# Nanobody variants against the helical face of a hemerythrin-like protein

A helical surface that mixes exposed leucines with lysines and carboxylates poses a chemical problem: a binder must cover the nonpolar patches without stranding nearby charges away from water or a partner. The target here, a hemerythrin-like domain-containing protein from Neisseriaceae, presents such a surface to a nanobody (VHH).

Target sequence: MSFIQWTLDLATGFDDIDEQHQQLINCINKFYDADQTKDRDLIAKALQELIDCTTDHFHKEEQMLEEAGYHLLEQHKKVHLNFLSRMATYQNRFENGDDIGEELLNLLEGWLFRHIRINDHGYVEPVKKAGIR

Starting nanobody: QVQLQESGGGLVQAGGSLRLSCAASGYTVSTYANAWYRQAPGKEREFVAAIDSSGLTAYADSVKGRFTISRDNAKNTVYLQMNSLKPEDTAVYYCAAFAWTRGTFKVYWGQGTQVTVSS

The predicted pose of the binder on its target:
Amino acid sequence: MSFIQWTLDLATGFDDIDEQHQQLINCINKFYDADQTKDRDLIAKALQELIDCTTDHFHKEEQMLEEAGYHLLEQHKKVHLNFLSRMATYQNRFENGDDIGEELLNLLEGWLFRHIRINDHGYVEPVKKAGIR
Amino acid sequence: QVQLQESGGGLVQAGGSLRLSCAASGYTVSTYANAWYRQAPGKEREFVAAIDSSGLTAYADSVKGRFTISRDNAKNTVYLQMNSLKPEDTAVYYCAAFAWTRGTFKVYWGQGTQVTVSS
């Protein structure tokens, strides 16, 4: 059983974006599994993979929104930047020996669903009108 | 290896101003964003401000309107202009770089500079 499951209400209808969101969920679930082991080397590797998944998705999504001329692009980038800044503090705490798994998993679950359902779905119609698929 | 060095910290009276600088050196990387964080005694490190590669800025609510982040790409330096300082702004201030190094996204931290705001 996965920590987070993909559900149809998360789908934006853009194949590349929906694939990236599914990959992000997969990286979060791998971090969950690693955190359960209490093995700090496994946790560190899973945390780095999660960060890479997140930043790759943010970069690609922001490029798509820029090409579409999305009128709320700056607000969307601020949401991404704020989330990355929080992840950076968790990574720093982890490197200093803290146990951050429960806190980070709670943040990821709460943030992911809100971000996808509200922020990402908000761009669907404007981006379609710009002709991007 | 990317190295970040903060400067410009010190003691200042409430209502005063300081400008922090963060000079980057070493390996040149593809930078997503630069940021300032701070950590007061007994507290966790907290976000203050960020500027991304396009110049878009973001601020913590506690500093909006008082602090300004900027970047000089020619000097590879990031700045934090801090105005209307309050005693609660007292902290060690850290600069950070969010960047890709050899395809892996990393956060690089400076050593920190102390800012003390007296009442």

All structures and binding outcomes described here come from computation, not experiment. Numbering is sequential along each chain and follows no antibody scheme. Each candidate is made from, and compared with, the incumbent, meaning the best design so far.

## Leu56Trp

Leu56Trp, in CDR2, gives a large predicted loss. The original leucine rests against target Glu74, Lys77 and Lys78, whose charged ends sit on nonpolar stems. The candidate has no reliable binding pose, so its contacts are unknown, but an indole may be too bulky for this spot.

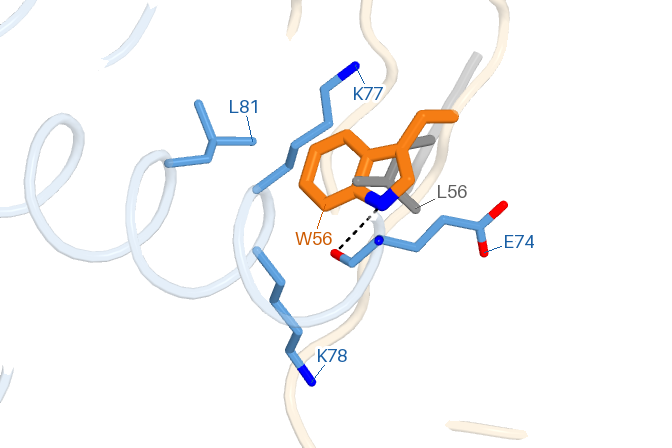
Leu56Trp, with the old side chain in gray, the new one in orange and target Glu74, Lys77, Lys78 and Leu81 in blue. Throughout, dashed lines are the polar contacts of just the one model drawn; only those that persist from model to model count as bonds in the text.

## Ala50Ile/Leu56Trp

The CDR2 pair Ala50Ile/Leu56Trp also brings a large predicted loss. Binder Ala50 lies against target Leu81 in the incumbent, near the surface that binder Leu56 covers, and the candidate cannot be placed with confidence. Since the tryptophan is damaging alone, this says little about isoleucine at position 50.

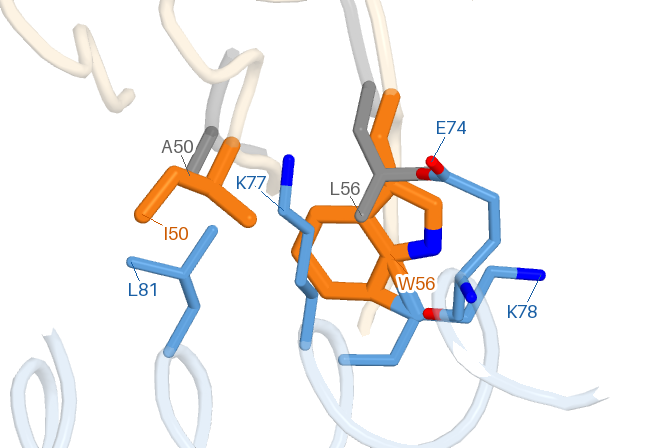
Ala50Ile/Leu56Trp beside target Glu74, Lys77, Lys78 and Leu81.

## Phe105Leu

A large predicted loss follows from Phe105Leu in CDR3. The phenylalanine contacts target Ile51 and Thr55, while its backbone hydrogen-bonds to target Gln48 and Asp52. No dependable pose emerges with leucine. In this sequence background, the smaller side chain may be insufficient to seat the loop.

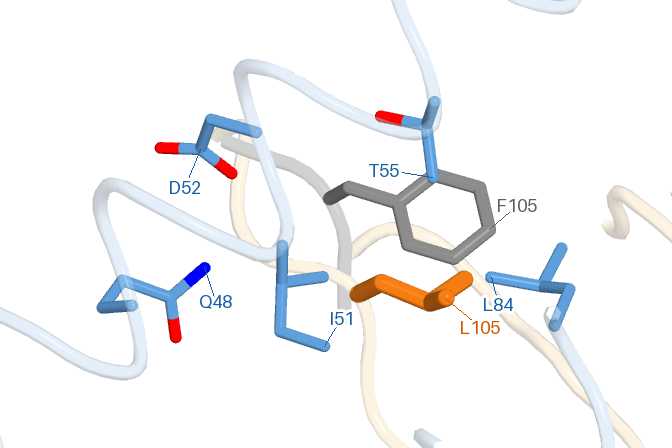
Phe105Leu with target Gln48, Ile51, Asp52, Thr55 and Leu84.

## Asp52Met

Asp52Met, in the binder's CDR2, produces a large predicted loss. The aspartate forms a salt bridge with target Lys77, which methionine cannot reproduce, and the candidate's placement is uncertain. Either the missing charge or the longer, nonpolar side chain could be responsible.

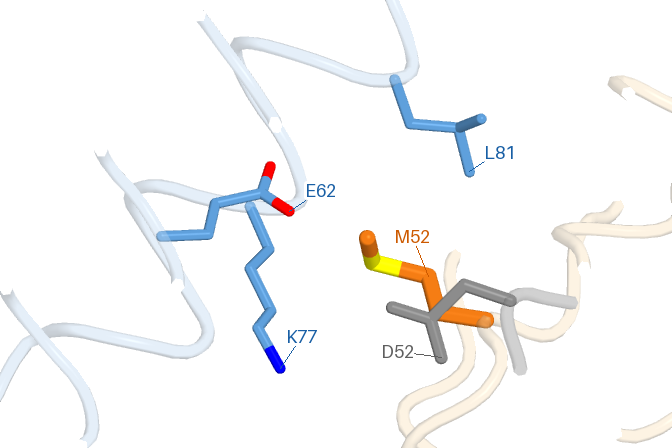
Binder Asp52Met near target Glu62, Lys77 and Leu81.

## Thr57Trp

With Thr57Trp in CDR2, the predicted loss is large. The threonine only grazes target Lys78, and the candidate has no trustworthy pose, so the contacts do not explain the result. A bulky ring might disturb the loop itself.

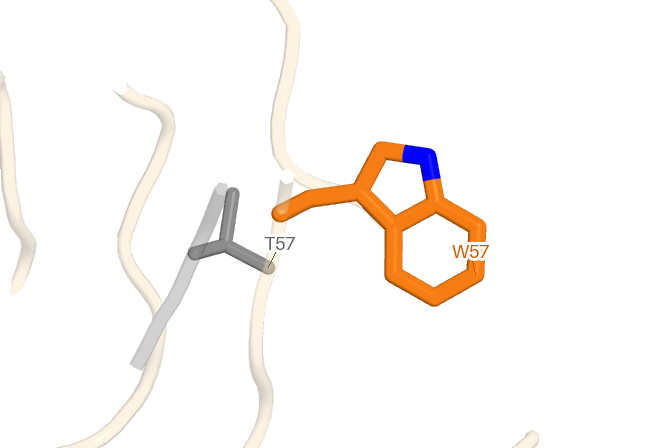
Thr57Trp, with no target residue near enough to be drawn.

## Leu56Asp/Thr57Glu

Leu56Asp/Thr57Glu leads to a large predicted loss. Adjacent carboxylates replace the leucine that covers target Glu74, Lys77 and Lys78 and the marginal threonine, leaving no convincing pose. Despite the nearby lysines, lost nonpolar contact or repulsion from target Glu74 may dominate, although neither mutation is tested separately.

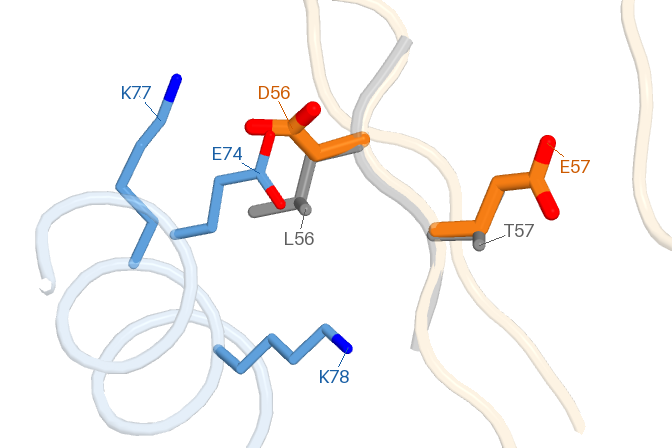
Leu56Asp/Thr57Glu laid onto the earlier design's pose, with target Glu74, Lys77 and Lys78.

## Leu56Ile

Leu56Ile yields a predicted gain and replaces the starting design as incumbent. Like leucine, isoleucine lies against target Glu74, Lys77 and Lys78. Elsewhere, binder Ala58 now meets target Leu81 and binder Phe105 reaches target Leu84, while framework Tyr37 and Trp109 lose contact with target Thr89 and Ala88, respectively. Branching at the beta carbon may let CDR2 settle better against the helix.

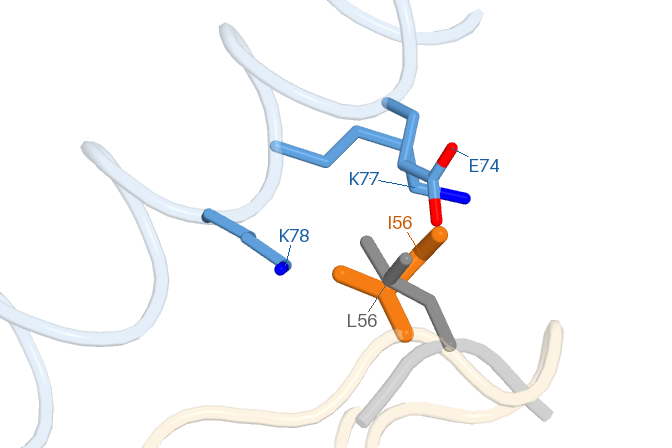
Leu56Ile against target Glu74, Lys77 and Lys78.

## Ala50Glu

Against the new incumbent, Ala50Glu is a large predicted loss. The alanine's methyl group touches target Leu81, whereas the glutamate candidate cannot be positioned reliably. A longer, charged side chain probably crowds that leucine and is costly to remove from water.

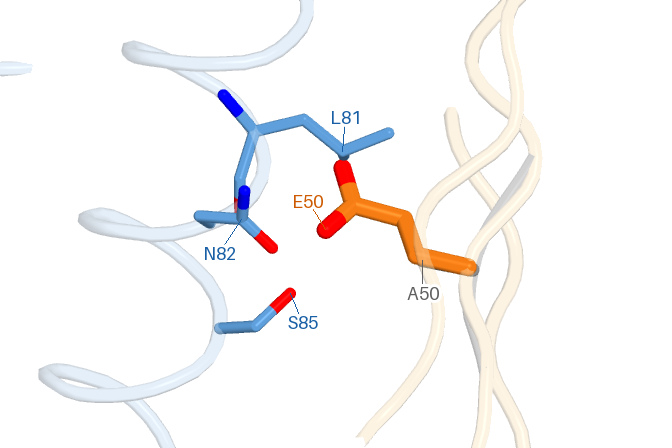
Ala50Glu superimposed on the earlier design's pose, with target Leu81, Asn82 and Ser85.

## Phe105Lys

Phe105Lys results in a large predicted loss. The incumbent's ring sits on target Ile51, Thr55 and Leu84, and no credible pose remains after the mutation. This mostly nonpolar patch presumably offers little compensation for burying an ammonium group.

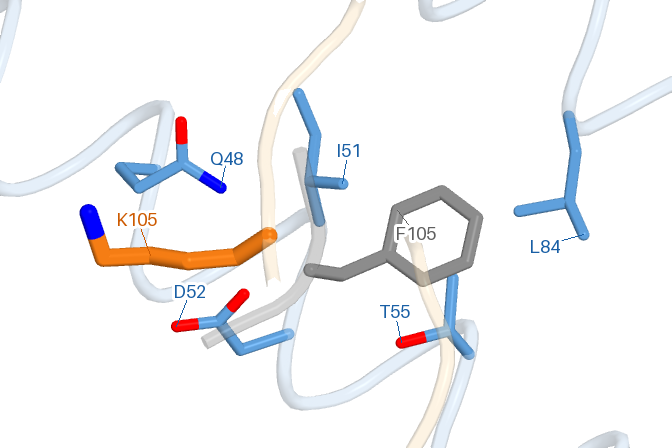
Phe105Lys among target Gln48, Ile51, Asp52, Thr55 and Leu84.

## Ile56Thr

Ile56Thr leaves predicted binding about the same, so isoleucine stays. Threonine keeps the contacts with target Glu74, Lys77 and Lys78, and the backbone of binder Thr57 gains a hydrogen bond to target Lys78. Isoleucine and threonine are both beta-branched, which suggests that shape matters more here than hydrophobicity.

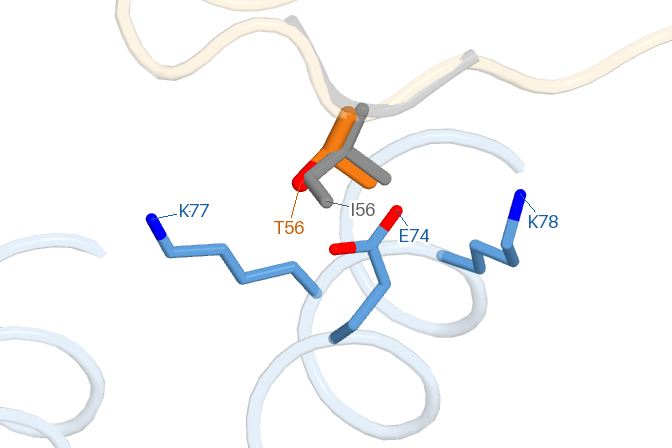
Ile56Thr alongside target Glu74, Lys77 and Lys78.

## Thr57Gln

The prediction is essentially unchanged by Thr57Gln, which is not retained. Threonine brushes target Lys78 and Leu81, and glutamine brushes only the lysine. This peripheral position seems to accept a flexible, neutral side chain, though it does not accept tryptophan.

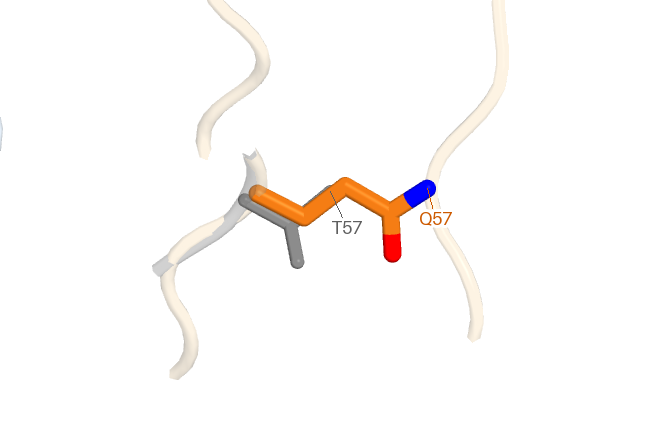
Thr57Gln, shown without target residues because none lies close enough.

## Asp52Ala/Phe98Trp

Combining CDR2 and CDR3 mutations in Asp52Ala/Phe98Trp causes a large predicted loss. In the incumbent, binder Asp52 pairs with target Lys77, and binder Phe98 covers target Leu84, Ser85 and Ala88. The candidate's pose is unresolved. Removal of the carboxylate, crowding by the larger ring, or both could account for the outcome.

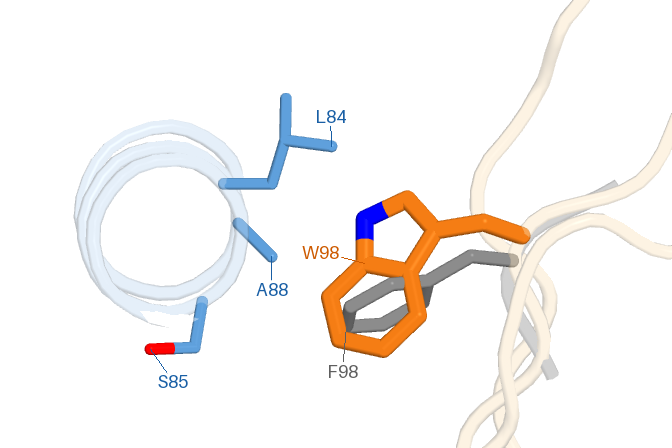
Phe98Trp with target Leu84, Ser85 and Ala88.

## Ile56Gln/Phe105Ser

Ile56Gln/Phe105Ser registers a large predicted loss. It removes both the branched side chain lying on target Glu74, Lys77 and Lys78 and the ring lying on target Ile51, Thr55 and Leu84. Serine is plausibly too small and polar for the latter patch, but there is no reliable pose and the two effects cannot be separated.

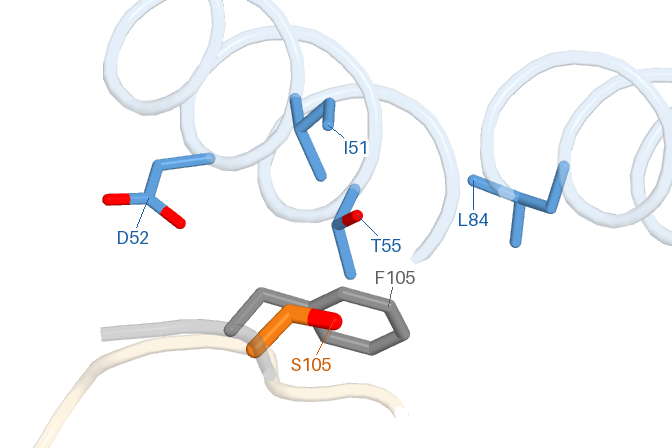
Phe105Ser with target Ile51, Asp52, Thr55 and Leu84.

## Ala58Val

A predicted gain comes with Ala58Val in CDR2, which joins Leu56Ile in the incumbent. Alanine contacts only target Leu81, while valine spans target Leu81 and Lys78. Its extra methyl groups likely fill space between the leucine and the lysine's stem. The gain holds even though binder Phe105 loses contact with target Leu84.

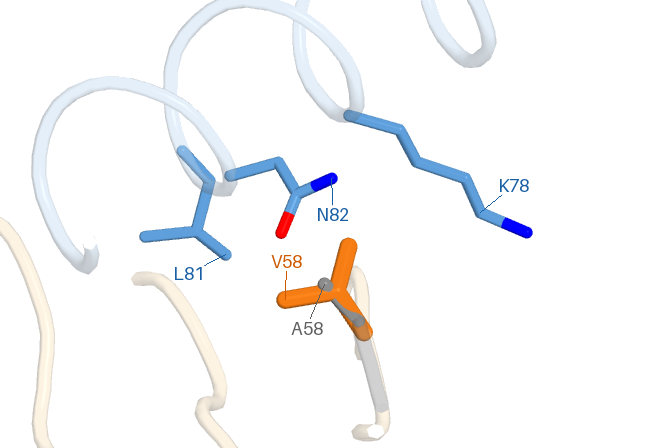
Ala58Val next to target Lys78, Leu81 and Asn82.

## Tyr32Lys/Trp100His

Tyr32Lys/Trp100His, in CDR1 and CDR3, makes no appreciable predicted difference and is set aside. The tyrosine hydrogen-bonds to target Glu62 and touches target Leu84, whereas lysine finds no lasting partner. The tryptophan lies on target Thr55 and His59; histidine keeps only Thr55 but adds a hydrogen bond to it.

Elsewhere, binder Asp52 loses its salt bridge to target Lys77, and binder Glu44 approaches the like-charged target Glu103. New packing of binder Phe105 on target Leu84 and binder Trp109 on target Asn92 may help offset these changes.

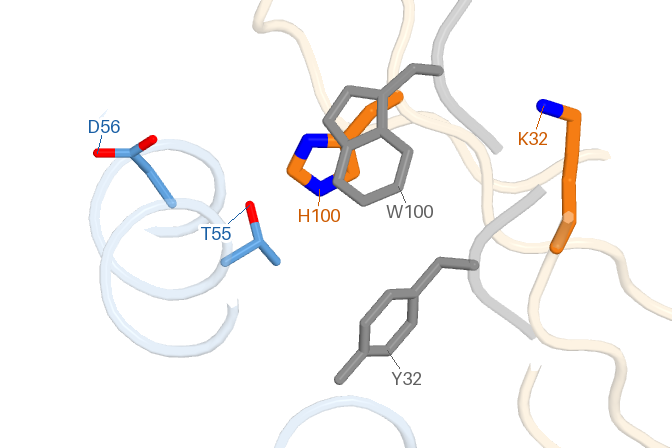
Tyr32Lys/Trp100His, with the old binder laid onto the new pose beside target Thr55 and Asp56.

## Ala99Ile/Phe105Leu

The CDR3 pair Ala99Ile/Phe105Leu delivers a predicted gain, and both mutations are carried forward. Neither residue at position 99 contacts the target consistently. Binder Leu105 preserves the backbone hydrogen bonds to target Gln48 and Asp52 and the packing on Ile51 and Thr55, and it also reaches target Leu84. Binder Trp100 adds contacts with target Asp52 and Asp56 and a hydrogen bond to target His59. Meanwhile, binder Tyr32 lets go of target Glu62 and Leu84, and binder Thr104 leaves target Gln48.

Phe105Leu alone is a large predicted loss in the starting design, so context matters. Binder Ile99 may reshape the loop to suit leucine, but Ile56 and Val58 are also present now, and no candidate isolates the cause.

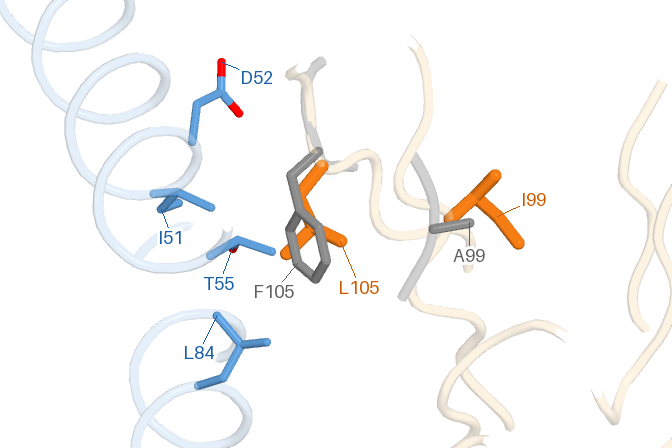
Ala99Ile/Phe105Leu with target Ile51, Asp52, Thr55 and Leu84.

## Leu105Val

Leu105Val gives a predicted loss, and leucine is kept. Valine retains the backbone hydrogen bonds and the contacts with target Ile51 and Thr55 but falls short of target Leu84. Binder Trp100 also loses its hydrogen bond to target His59, and binder Thr104 no longer rests on target Asp52. The shorter side chain appears to support the loop less well.

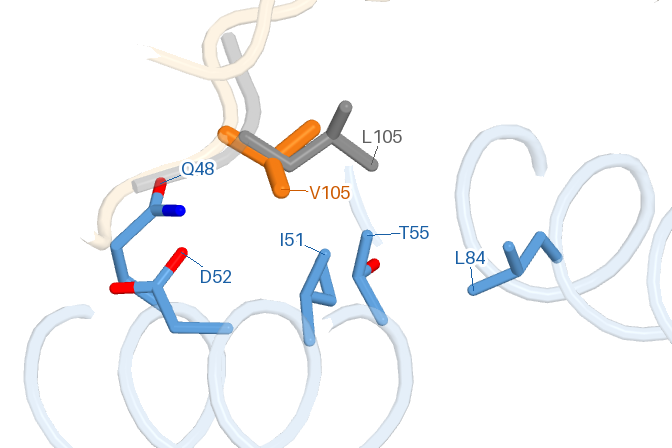
Leu105Val facing target Gln48, Ile51, Asp52, Thr55 and Leu84.

## Trp100Gln/Gly103Asn

For Trp100Gln/Gly103Asn in CDR3, the outcome is a predicted loss. The tryptophan spreads across target Asp52, Thr55, Asp56 and His59, hydrogen-bonding to the histidine, whereas glutamine contacts only Thr55. Binder residue 103 skims target Asp52 before and after, and binder Thr104 trades its packing there for a hydrogen bond to target Gln48. Loss of the indole's broad surface is a plausible cause, although replacing glycine could also strain the loop.

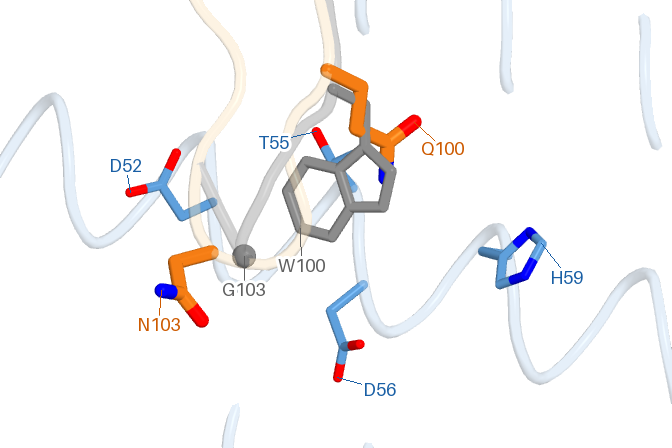
Trp100Gln/Gly103Asn with target Asp52, Thr55, Asp56 and His59.

## The resulting design and the target's preferences

The best design overall carries Leu56Ile/Ala58Val/Ala99Ile/Phe105Leu. It shows a large predicted gain over the start, and its interface is modelled with confidence.

Final nanobody: QVQLQESGGGLVQAGGSLRLSCAASGYTVSTYANAWYRQAPGKEREFVAAIDSSGITVYADSVKGRFTISRDNAKNTVYLQMNSLKPEDTAVYYCAAFIWTRGTLKVYWGQGTQVTVSS

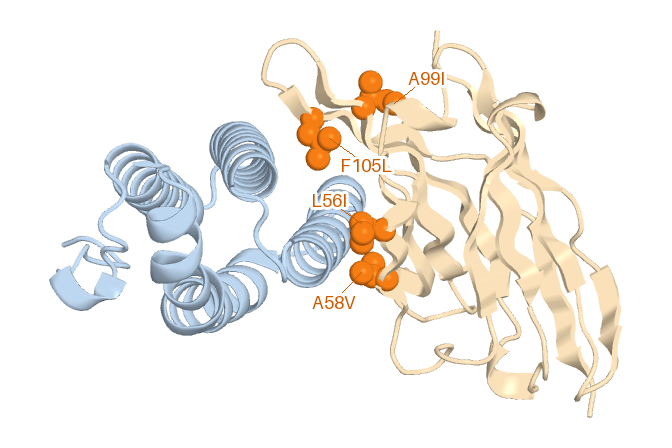
The whole final complex, with the target in pale blue, the binder in pale orange and side chains that differ from the start as orange spheres.

Along the target helix from Glu74 to Leu81, the predictions favor compact CDR2 side chains: beta-branched isoleucine or threonine at 56, valine at 58 and alanine at 50. Binder Asp52 and Ser54 supply polar partners for target Lys77. Keeping that aspartate is favored, although one candidate loses its salt bridge at no net predicted cost.

In CDR3, they favor a sizeable nonpolar residue at 105 against target Ile51, Thr55 and Leu84, with its backbone hydrogen-bonded to target Gln48 and Asp52. Phenylalanine serves, and leucine does so in the company of binder Ile56, Val58 and Ile99. Binder Phe98 and Trp100 add aromatic surface, though neither is varied alone and histidine at 100 is tolerated in one pair. Binder Val107 and framework Tyr37, Glu44, Arg45, Phe47 and Trp109 extend the modelled interface from target Ser85 to Arg93, but their preferences are untested.

The predictions disfavor tryptophan at binder positions 56 and 57, paired carboxylates there, shortening Leu105 to valine, and charges facing the target's nonpolar patches, as with glutamate at 50 or lysine at 105.